Biochemist: The target is the ImmA/IrrE family metallo-endopeptidase from Desulfovirgula thermocuniculi: MLLDFVSGRVEEVIRRYGLLSPADLAREVGVVSVKLPLRSAHGISFSVDGKRVVFVDASLPPARQDGVLVHEVGHQVLHPGEVRFHLRRFHRGVSWKREAEVNLFALLYLLAWNRELFEACGYNLYAFAEAHGVPLGAAEYLARAARLRGPGFLRELGVEVPGYEGDVACS

The starting design is a 64-residue minibinder: MTLDEAEYYVSILQELVEALAAKIAAAGERDKLLENILAGLKRKRRMYRAYLRYVKRRDARNGN

Folding the sequences together gives this model.
């Protein structure tokens, strides 16, 4: 159910807008992104005058910045109209289900978009997730789902794995 | 909202205001979008600073 819901939304986004860069996708879904040198977090989103504004830590490697941005885009796509200041530190306003959905959204979208990095990671979901700063729990979930669903599962999700006919490299 | 939460919100907003103001000042040309965002952040910072004062007063009364 989680996988089917999130993968369907990823496919819908790609069908509607094309396979856009994280920055171009953010623009299309109404997310304003601003790169700043941050110390307190890798990314922070606020509602400013009715718009979702995402501040991304400019000191991160580019792949990590992409991951932060697609994560925030995932909130806009999956949960539109719910722009809230959430503080996980104080357990207020946190929805673990929604975070899990958004993390999986980011992983699937980035797998479809950033094929060069996936290849450079040796088609390893954990290495790819780490490079983009996506929590490893999302990679673990997807790797388990791929094992249960069998050959070609990732290809059905639009993830190209050249020469691979069986299991995805899972670490 | 607790005192720790209010202090954390204020500290994050302060960091964002300083970083965005520095980015705007370093730009070779005017960027109205960033200026509007900065104004919005400053308004939020003022609101959370006021709320922080309220929380301190509330906690002082309840700590009698």
């Amino acid at each position: 159910m989680l996988l089917d819901f999130v993968s369907g939304r990823v496919e819908e986004v790609i069908r509607r807008y094309g396979l856009l860069s994280p920055a171009d996708l953010a623009r299309e879904v109404g997310v304003v992104s601003v790169k700043l040198p941050l110390r307190s977090a890798h990314g922070i989103s606020f509602s400013v005058d009715g718009k979702r504004v995402v501040f991304v830590d400019a000191s991160l490697p580019p792949a990590r910045q992409d991951g932060v941005l697609v994560h925030e885009v995932g909130h806009q796509v999956l949960h539109p109209g719910e722009v809230r200041f959430h503080l996980r530190r104080f357990h207020r306003g946190v929805s673990w289900k929604r975070e899990a959905e958004v993390n999986l959204f980011a992983l699937l979208y980035l797998l479809a978009w950033n094929r060069e990095l996936f290849e450079a990671c040796g088609y390893n979901l954990y290495a790819f997730a780490e490079a983009h700063g996506v929590p490893l729990g999302a990679a673990e979930y997807l790797a388990r789902a791929a094992r249960l669903r069998g050959p070609g599962f990732l290809r059905e999700l639009g993830v190209e794995v050249p020469g691979y006919e069986g299991d995805v490299a899972c670490s | 909202m607790t005192l720790d939460e209010a202090e954390y919100y204020v500290s994050i907003l302060q960091e964002l205001v300083e970083a965005l103001a520095a980015k705007i000042a370093a730009a070779g040309e005017r960027d109205k979008l960033l200026e509007n965002i900065l104004a919005g952040l400053k308004r939020k910072r003022r609101m959370y600073r006021a709320y922080l004062r309220y929380v301190k007063r509330r906690d002082a009364r309840n700590g009698n």

Where do they meet?

Structural biologist: Two binder helices cover a hydrophobic patch on the target's strands: V34, L36, I44, F46, V53 and F55. Helix 1 supplies I12, L13, L16, A19, L20 and K23, and helix 2 supplies L34, I37, L41 and K44. Binder Y8 and Y9 rest against target F85, L87 and F90, while binder E15 hydrogen-bonds to the target loop at R39 and S40. Binder E5 and R43 form salt bridges with target R92 and D49, respectively. All structures and outcomes here are computed, with no measurements behind them.

Biochemist: What does the first step, L13->H + E15->D + L34->I + Y48->L, do?

Structural biologist: Computed binding goes down sharply. D15 loses the hydrogen bonds to target R39 and S40, plausibly because aspartate is one carbon shorter. H13 leaves target F46 for F85, and I34 only grazes target V34. Any of these losses could contribute.

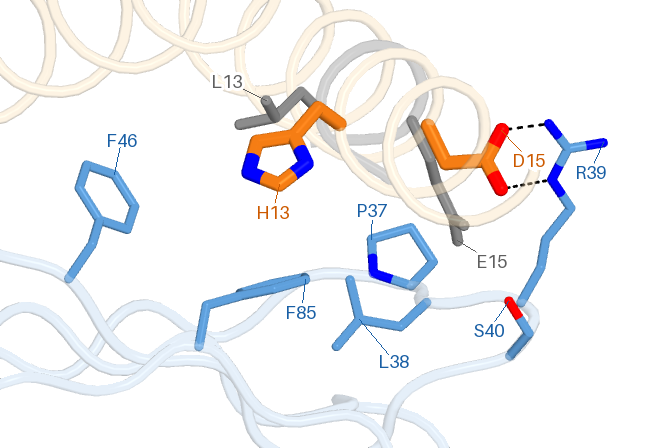
E15->D and L13->H near target R39, S40, F46 and F85, with old side chains gray, new ones orange and target residues blue. Each close-up shows one of several predicted models, with close polar atoms joined by dashes; the discussion ignores those that don't recur across predictions.

Biochemist: And L13->V + I37->V + L41->F + Y48->W?

Structural biologist: It ranks far lower. Binder L13, I37 and L41 normally cover target F46, V53 and F55. The replacements stay hydrophobic, so shape may matter, but the variant has no reliable placement from which to read contacts.

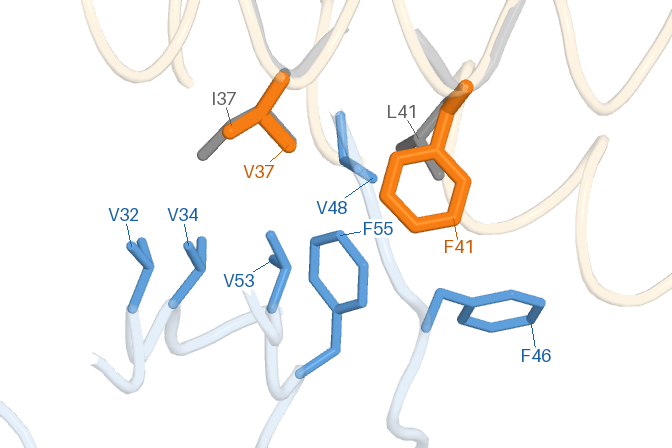
I37->V and L41->F with target F46, V53 and F55.

Biochemist: How about D4->N + E15->H + I37->D + Y48->F?

Structural biologist: That is a much poorer predicted binder, again with an uncertain position on the target. Putting a carboxylate where binder I37 meets target V53 and F55 is probably costly, as is removing E15.

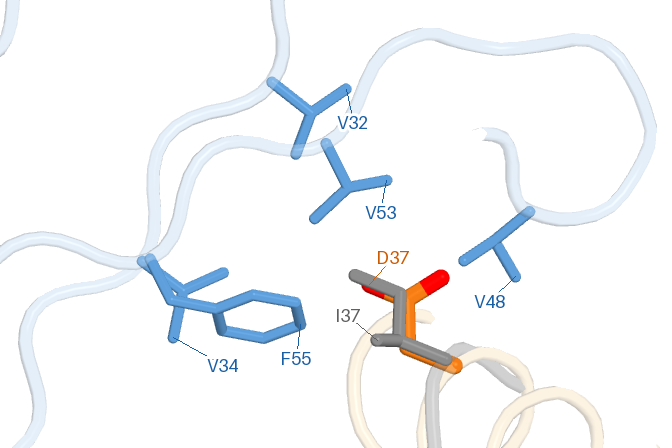
I37->D, overlaid on the earlier design's pose, near target V34, V53 and F55.

Biochemist: What happens with L3->Q + K32->E?

Structural biologist: The pair is predicted to be tolerated, and the starting sequence remains the working design. Neither position holds a lasting target contact, before or after. The salt bridge from binder R43 to target D49 disappears, which suggests it is dispensable.

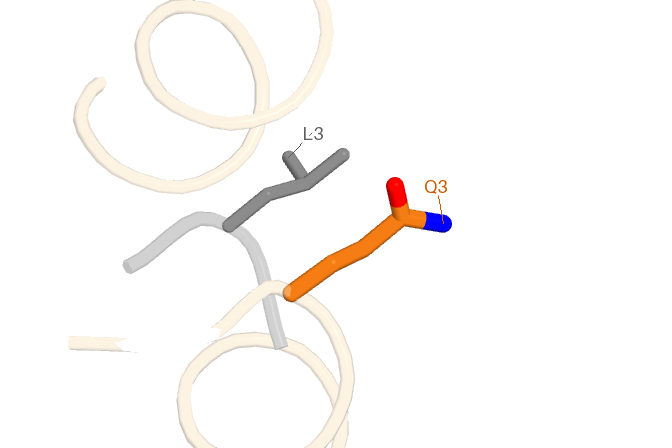
L3->Q, with no target residue near enough to draw.

Biochemist: And E15->S + I37->F?

Structural biologist: That is expected to hurt badly. F37 trades target F55 for V32 and V48 while keeping V53, and binder L16, L20 and L33 gain packing. But little S15 loses the target loop, and the added packing apparently cannot compensate.

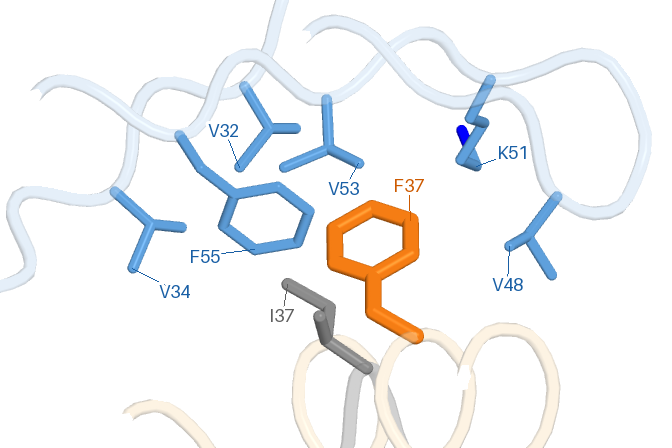
I37->F among target V32, V48, V53 and F55.

Biochemist: What about I12->D + L16->F + L33->M + G40->W?

Structural biologist: It ranks about level and is not carried forward. D12 gives up target I44 and F46 but forms a salt bridge with R89. F16 reaches target L38 and A41, M33 settles against target V32, V48 and K51, and W40 covers target F46, V48 and F85. Gains and losses may cancel, with binder E15 still holding the loop.

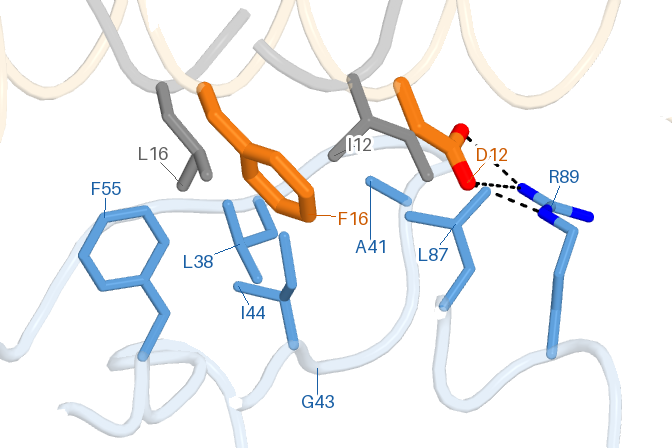
L16->F and I12->D with target L38, I44, F55 and R89.

Biochemist: How does I12->F + L16->I + L20->H + L34->S fare?

Structural biologist: Computed binding goes down steeply. F12 loses target F46, I16 keeps only target F55, and H20 stays on target L36. Binder S34 and K23 both let go of target V34. Thinner coverage of the hydrophobic strands is a likely cause.

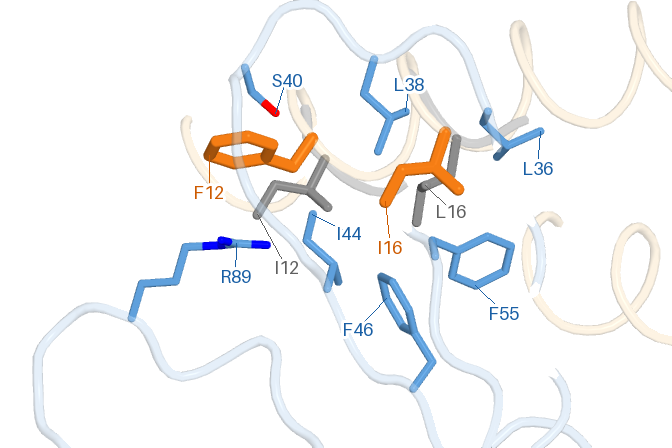
I12->F and L16->I beside target S40, I44, F46 and F55.

Biochemist: And E15->I + L16->F + L33->V + K44->F?

Structural biologist: This is predicted to be very damaging. The side chains of I15 and F44 cannot hydrogen-bond, and the links to target R39, S40 and S47 vanish. V33 still only brushes target V32. F16 also appears in a tolerated step, so suspicion falls more on the lost polar contacts.

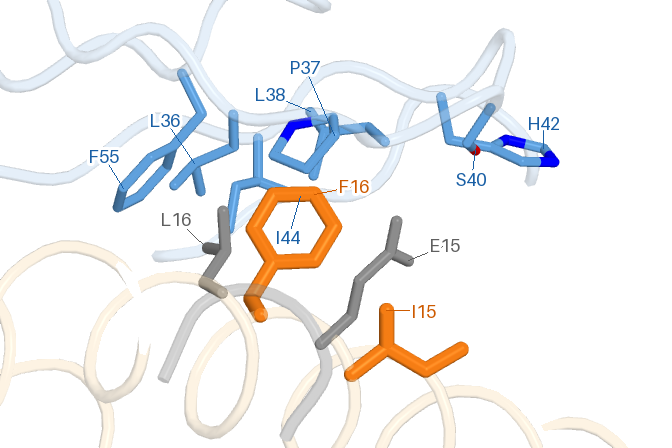
L16->F and E15->I near target L38, S40, I44 and F55.

Biochemist: What comes of A19->L + L33->E?

Structural biologist: Computed binding goes up, and this becomes the working design. Where A19 meets only target L36, the longer leucine spans L36, P37 and L38, although binder L20 loosens from that patch. E33 rests on target V32, presumably through its methylene groups. The wider hydrophobic contact at 19 is an appealing explanation, but neither change is tested alone.

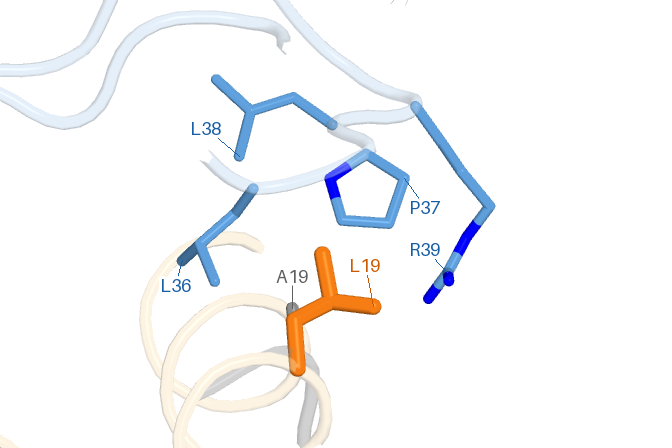
A19->L beside target L36, P37 and L38.

Biochemist: From there, what about E15->F + K23->R + E33->S + R43->Y?

Structural biologist: It ranks far below the working design. F15 touches target L38 but forfeits the loop hydrogen bonds. S33 and Y43 lose target V32 and D49, respectively. A new bond from R23 to the backbone of target K35 seems insufficient to offset that.

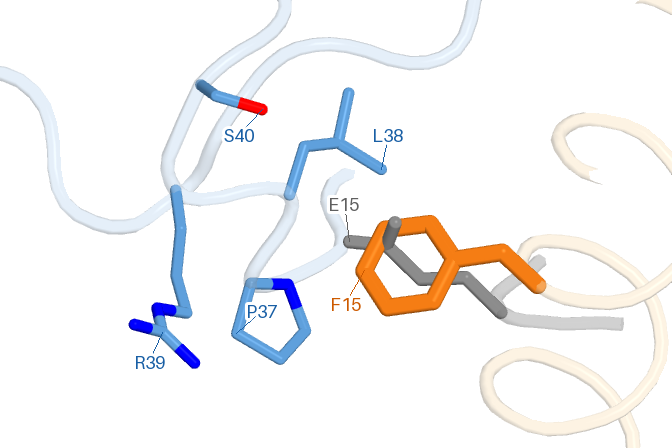
E15->F against target L38, R39 and S40.

Biochemist: And D4->E + L13->F + K44->R + Y54->R?

Structural biologist: That is a better predicted binder, and all four changes enter the working design. E4 reaches target R89 for a salt bridge and leans on F90, whereas the shorter aspartate has no stable partner. F13 moves from target F46 to F85, pairing aromatic rings. R44 keeps target F46 but loses F85 and the S47 backbone bond, and R54 stays clear of the target. Binder positions 4 and 13 look the likeliest contributors, though the credit cannot be separated.

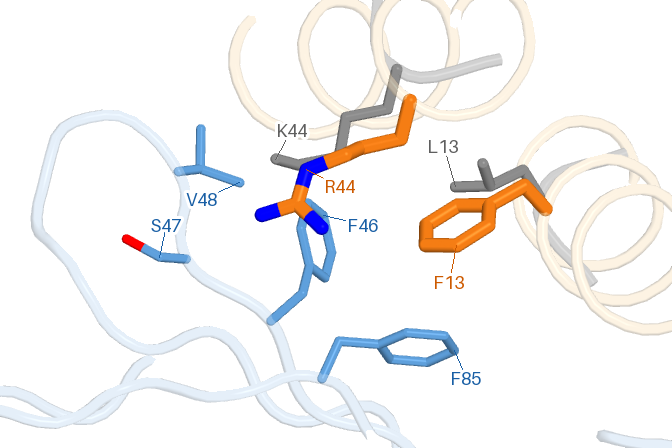
K44->R and L13->F with target F46, S47 and F85.

Biochemist: What does E4->D + E5->F + E15->Y + L41->Y do?

Structural biologist: It is expected to hurt greatly. No dependable arrangement emerges, so any reason is a guess. The step replaces the glutamates that engage target R89, R92 and S40, and puts a bulkier, more polar residue by target F46 and F55.

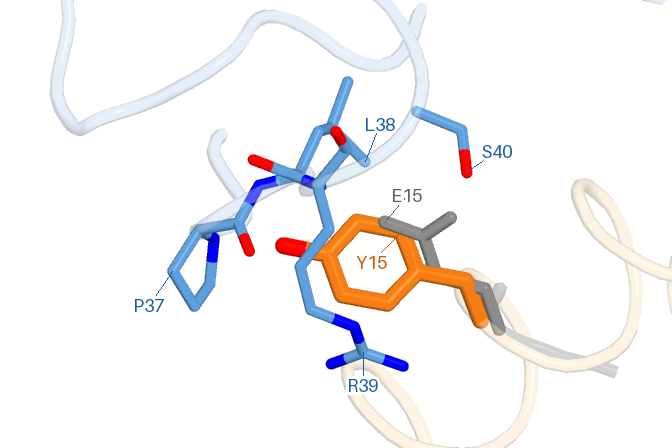
E15->Y, superimposed on the earlier design's pose, near target R39 and S40.

Biochemist: And L3->E + K56->R?

Structural biologist: Computed binding holds roughly steady, so the working design stays. Old and new residues alike lack a persistent target partner, which fits that outcome.

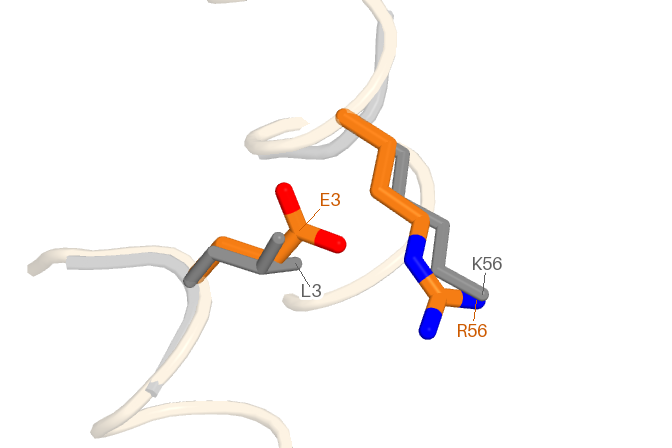
L3->E and K56->R, with no target residue within drawing distance.

Biochemist: How about L20->I + E33->Q + L34->E + L41->N?

Structural biologist: The set is predicted to be strongly damaging. E34 loses target V34, and N41 loses target F55 while retaining F46. I20 picks up target F55 and Q33 keeps target V32, so the more likely problem is replacing two helix 2 leucines with polar residues over a greasy surface.

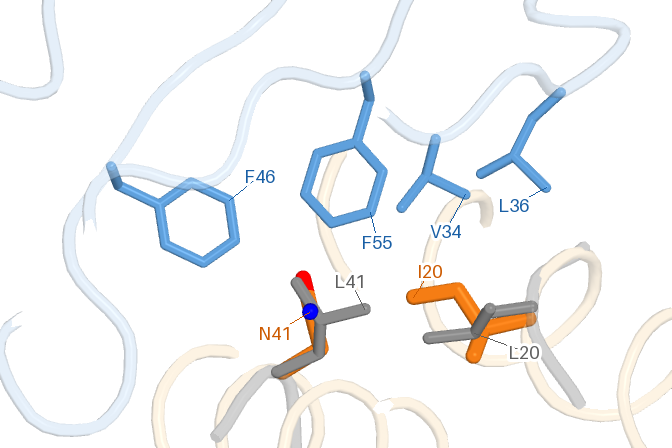
L41->N and L20->I with target V34, L36, F46 and F55.

Biochemist: What about A6->V + K32->E?

Structural biologist: It ranks about the same and is not kept. Neither site engages the target in either form. Charge reversal at binder position 32 is again tolerated in the predictions.

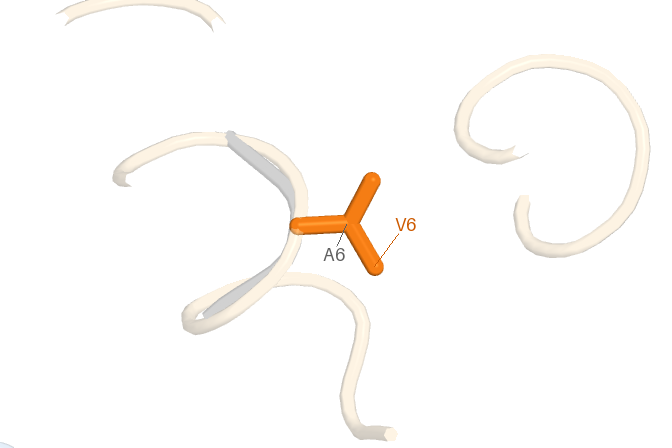
A6->V, with no target residue close enough to show.

Biochemist: And L16->A + L19->R + L34->I + N36->H?

Structural biologist: Computed binding goes down a long way. A16 no longer reaches target I44, and I34 has only a glancing contact with target V34. R19 bonds to the backbone of target P37 but loses L38 and sits near target R39, where like charges may repel. H36 gains target V48 and a bond to D49, apparently too little to compensate.

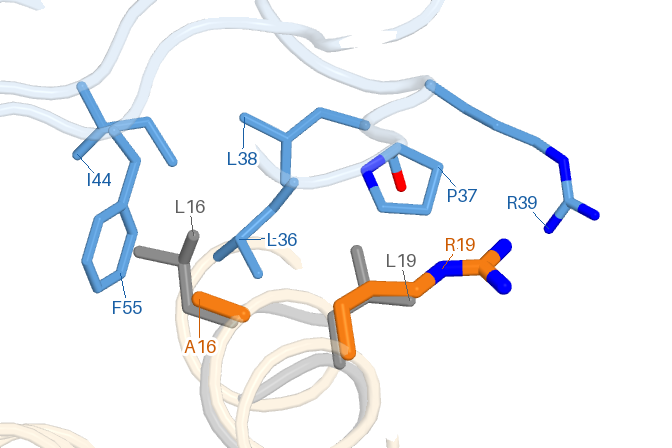
L19->R and L16->A near target P37, R39, I44 and F55.

Biochemist: What happens with E15->R + L16->I?

Structural biologist: It makes a far poorer predicted binder. I16 retains target I44 and F55, which points toward position 15. Arginine there loses the loop hydrogen bonds and brings positive charge toward target R39. The working design's salt bridge from binder E18 to R39 also goes.

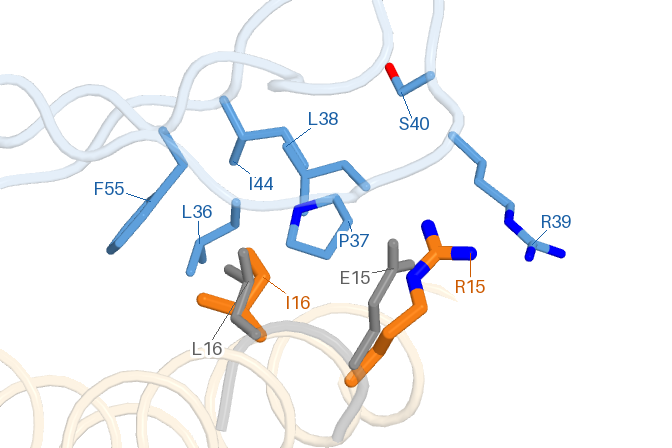
E15->R and L16->I with target R39, S40, I44 and F55.

Biochemist: And E4->R + Y9->E + E15->D + L16->N?

Structural biologist: It ranks lower. R4 loses target R89 and F90, E9 shifts from target F85 to F90, and D15 again misses the loop. N16 still meets target I44 and F55. The contacts do not explain why this drop is milder than the others involving E15.

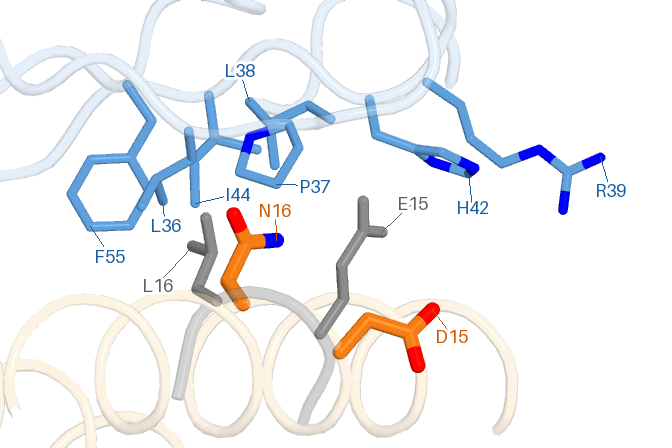
L16->N and E15->D beside target R39, I44 and F55.

Biochemist: Which design ranks highest overall?

Structural biologist: The one carrying D4->E + L13->F + A19->L + L33->E + K44->R + Y54->R. It is a better predicted binder than the start, with a confidently modelled interface. Its sequence is: MTLEEAEYYVSIFQELVELLAAKIAAAGERDKELENILAGLKRRRRMYRAYLRRVKRRDARNGN

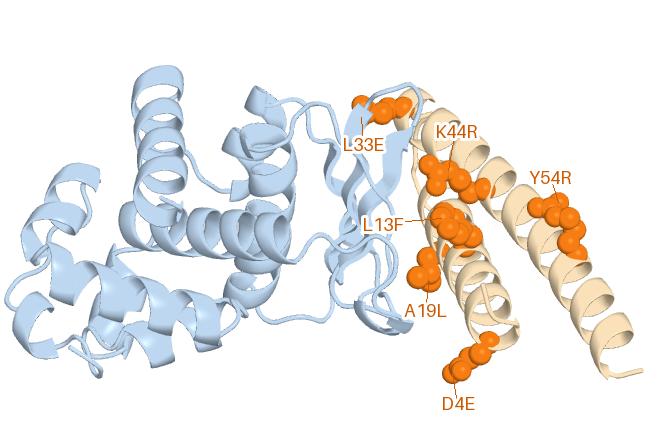
The whole final complex, with the target pale blue, the binder pale orange and side chains that differ from the start as orange spheres.

Biochemist: So what does this target want from a binder?

Structural biologist: The predictions favor a hydrophobic face edged with glutamates. Binder E15 stands out, bonding to the backbone of target R39 and S40 and to the S40 side chain. Every variant replacing it ranks lower, even with aspartate, though always alongside other changes. Binder E4, E5 and E18 pair with target R89, R92 and R39, respectively.

Over the strands, they favor sizeable nonpolar side chains: binder L16 on target I44 and F55, L19 on target L36 through L38, L34 on target V34, and I37 and L41 around target F46 and F55. Binder aromatics Y8, Y9 and F13 cover the target's F85, L87 and F90 patch.

They disfavor sets that put polar residues at binder positions 34, 37 or 41, shrink 16, or place arginine at 4, 15 or 19 near the target's own arginines. Binder positions 3, 6, 32 and 56 accept the changes tried, with no predicted gain.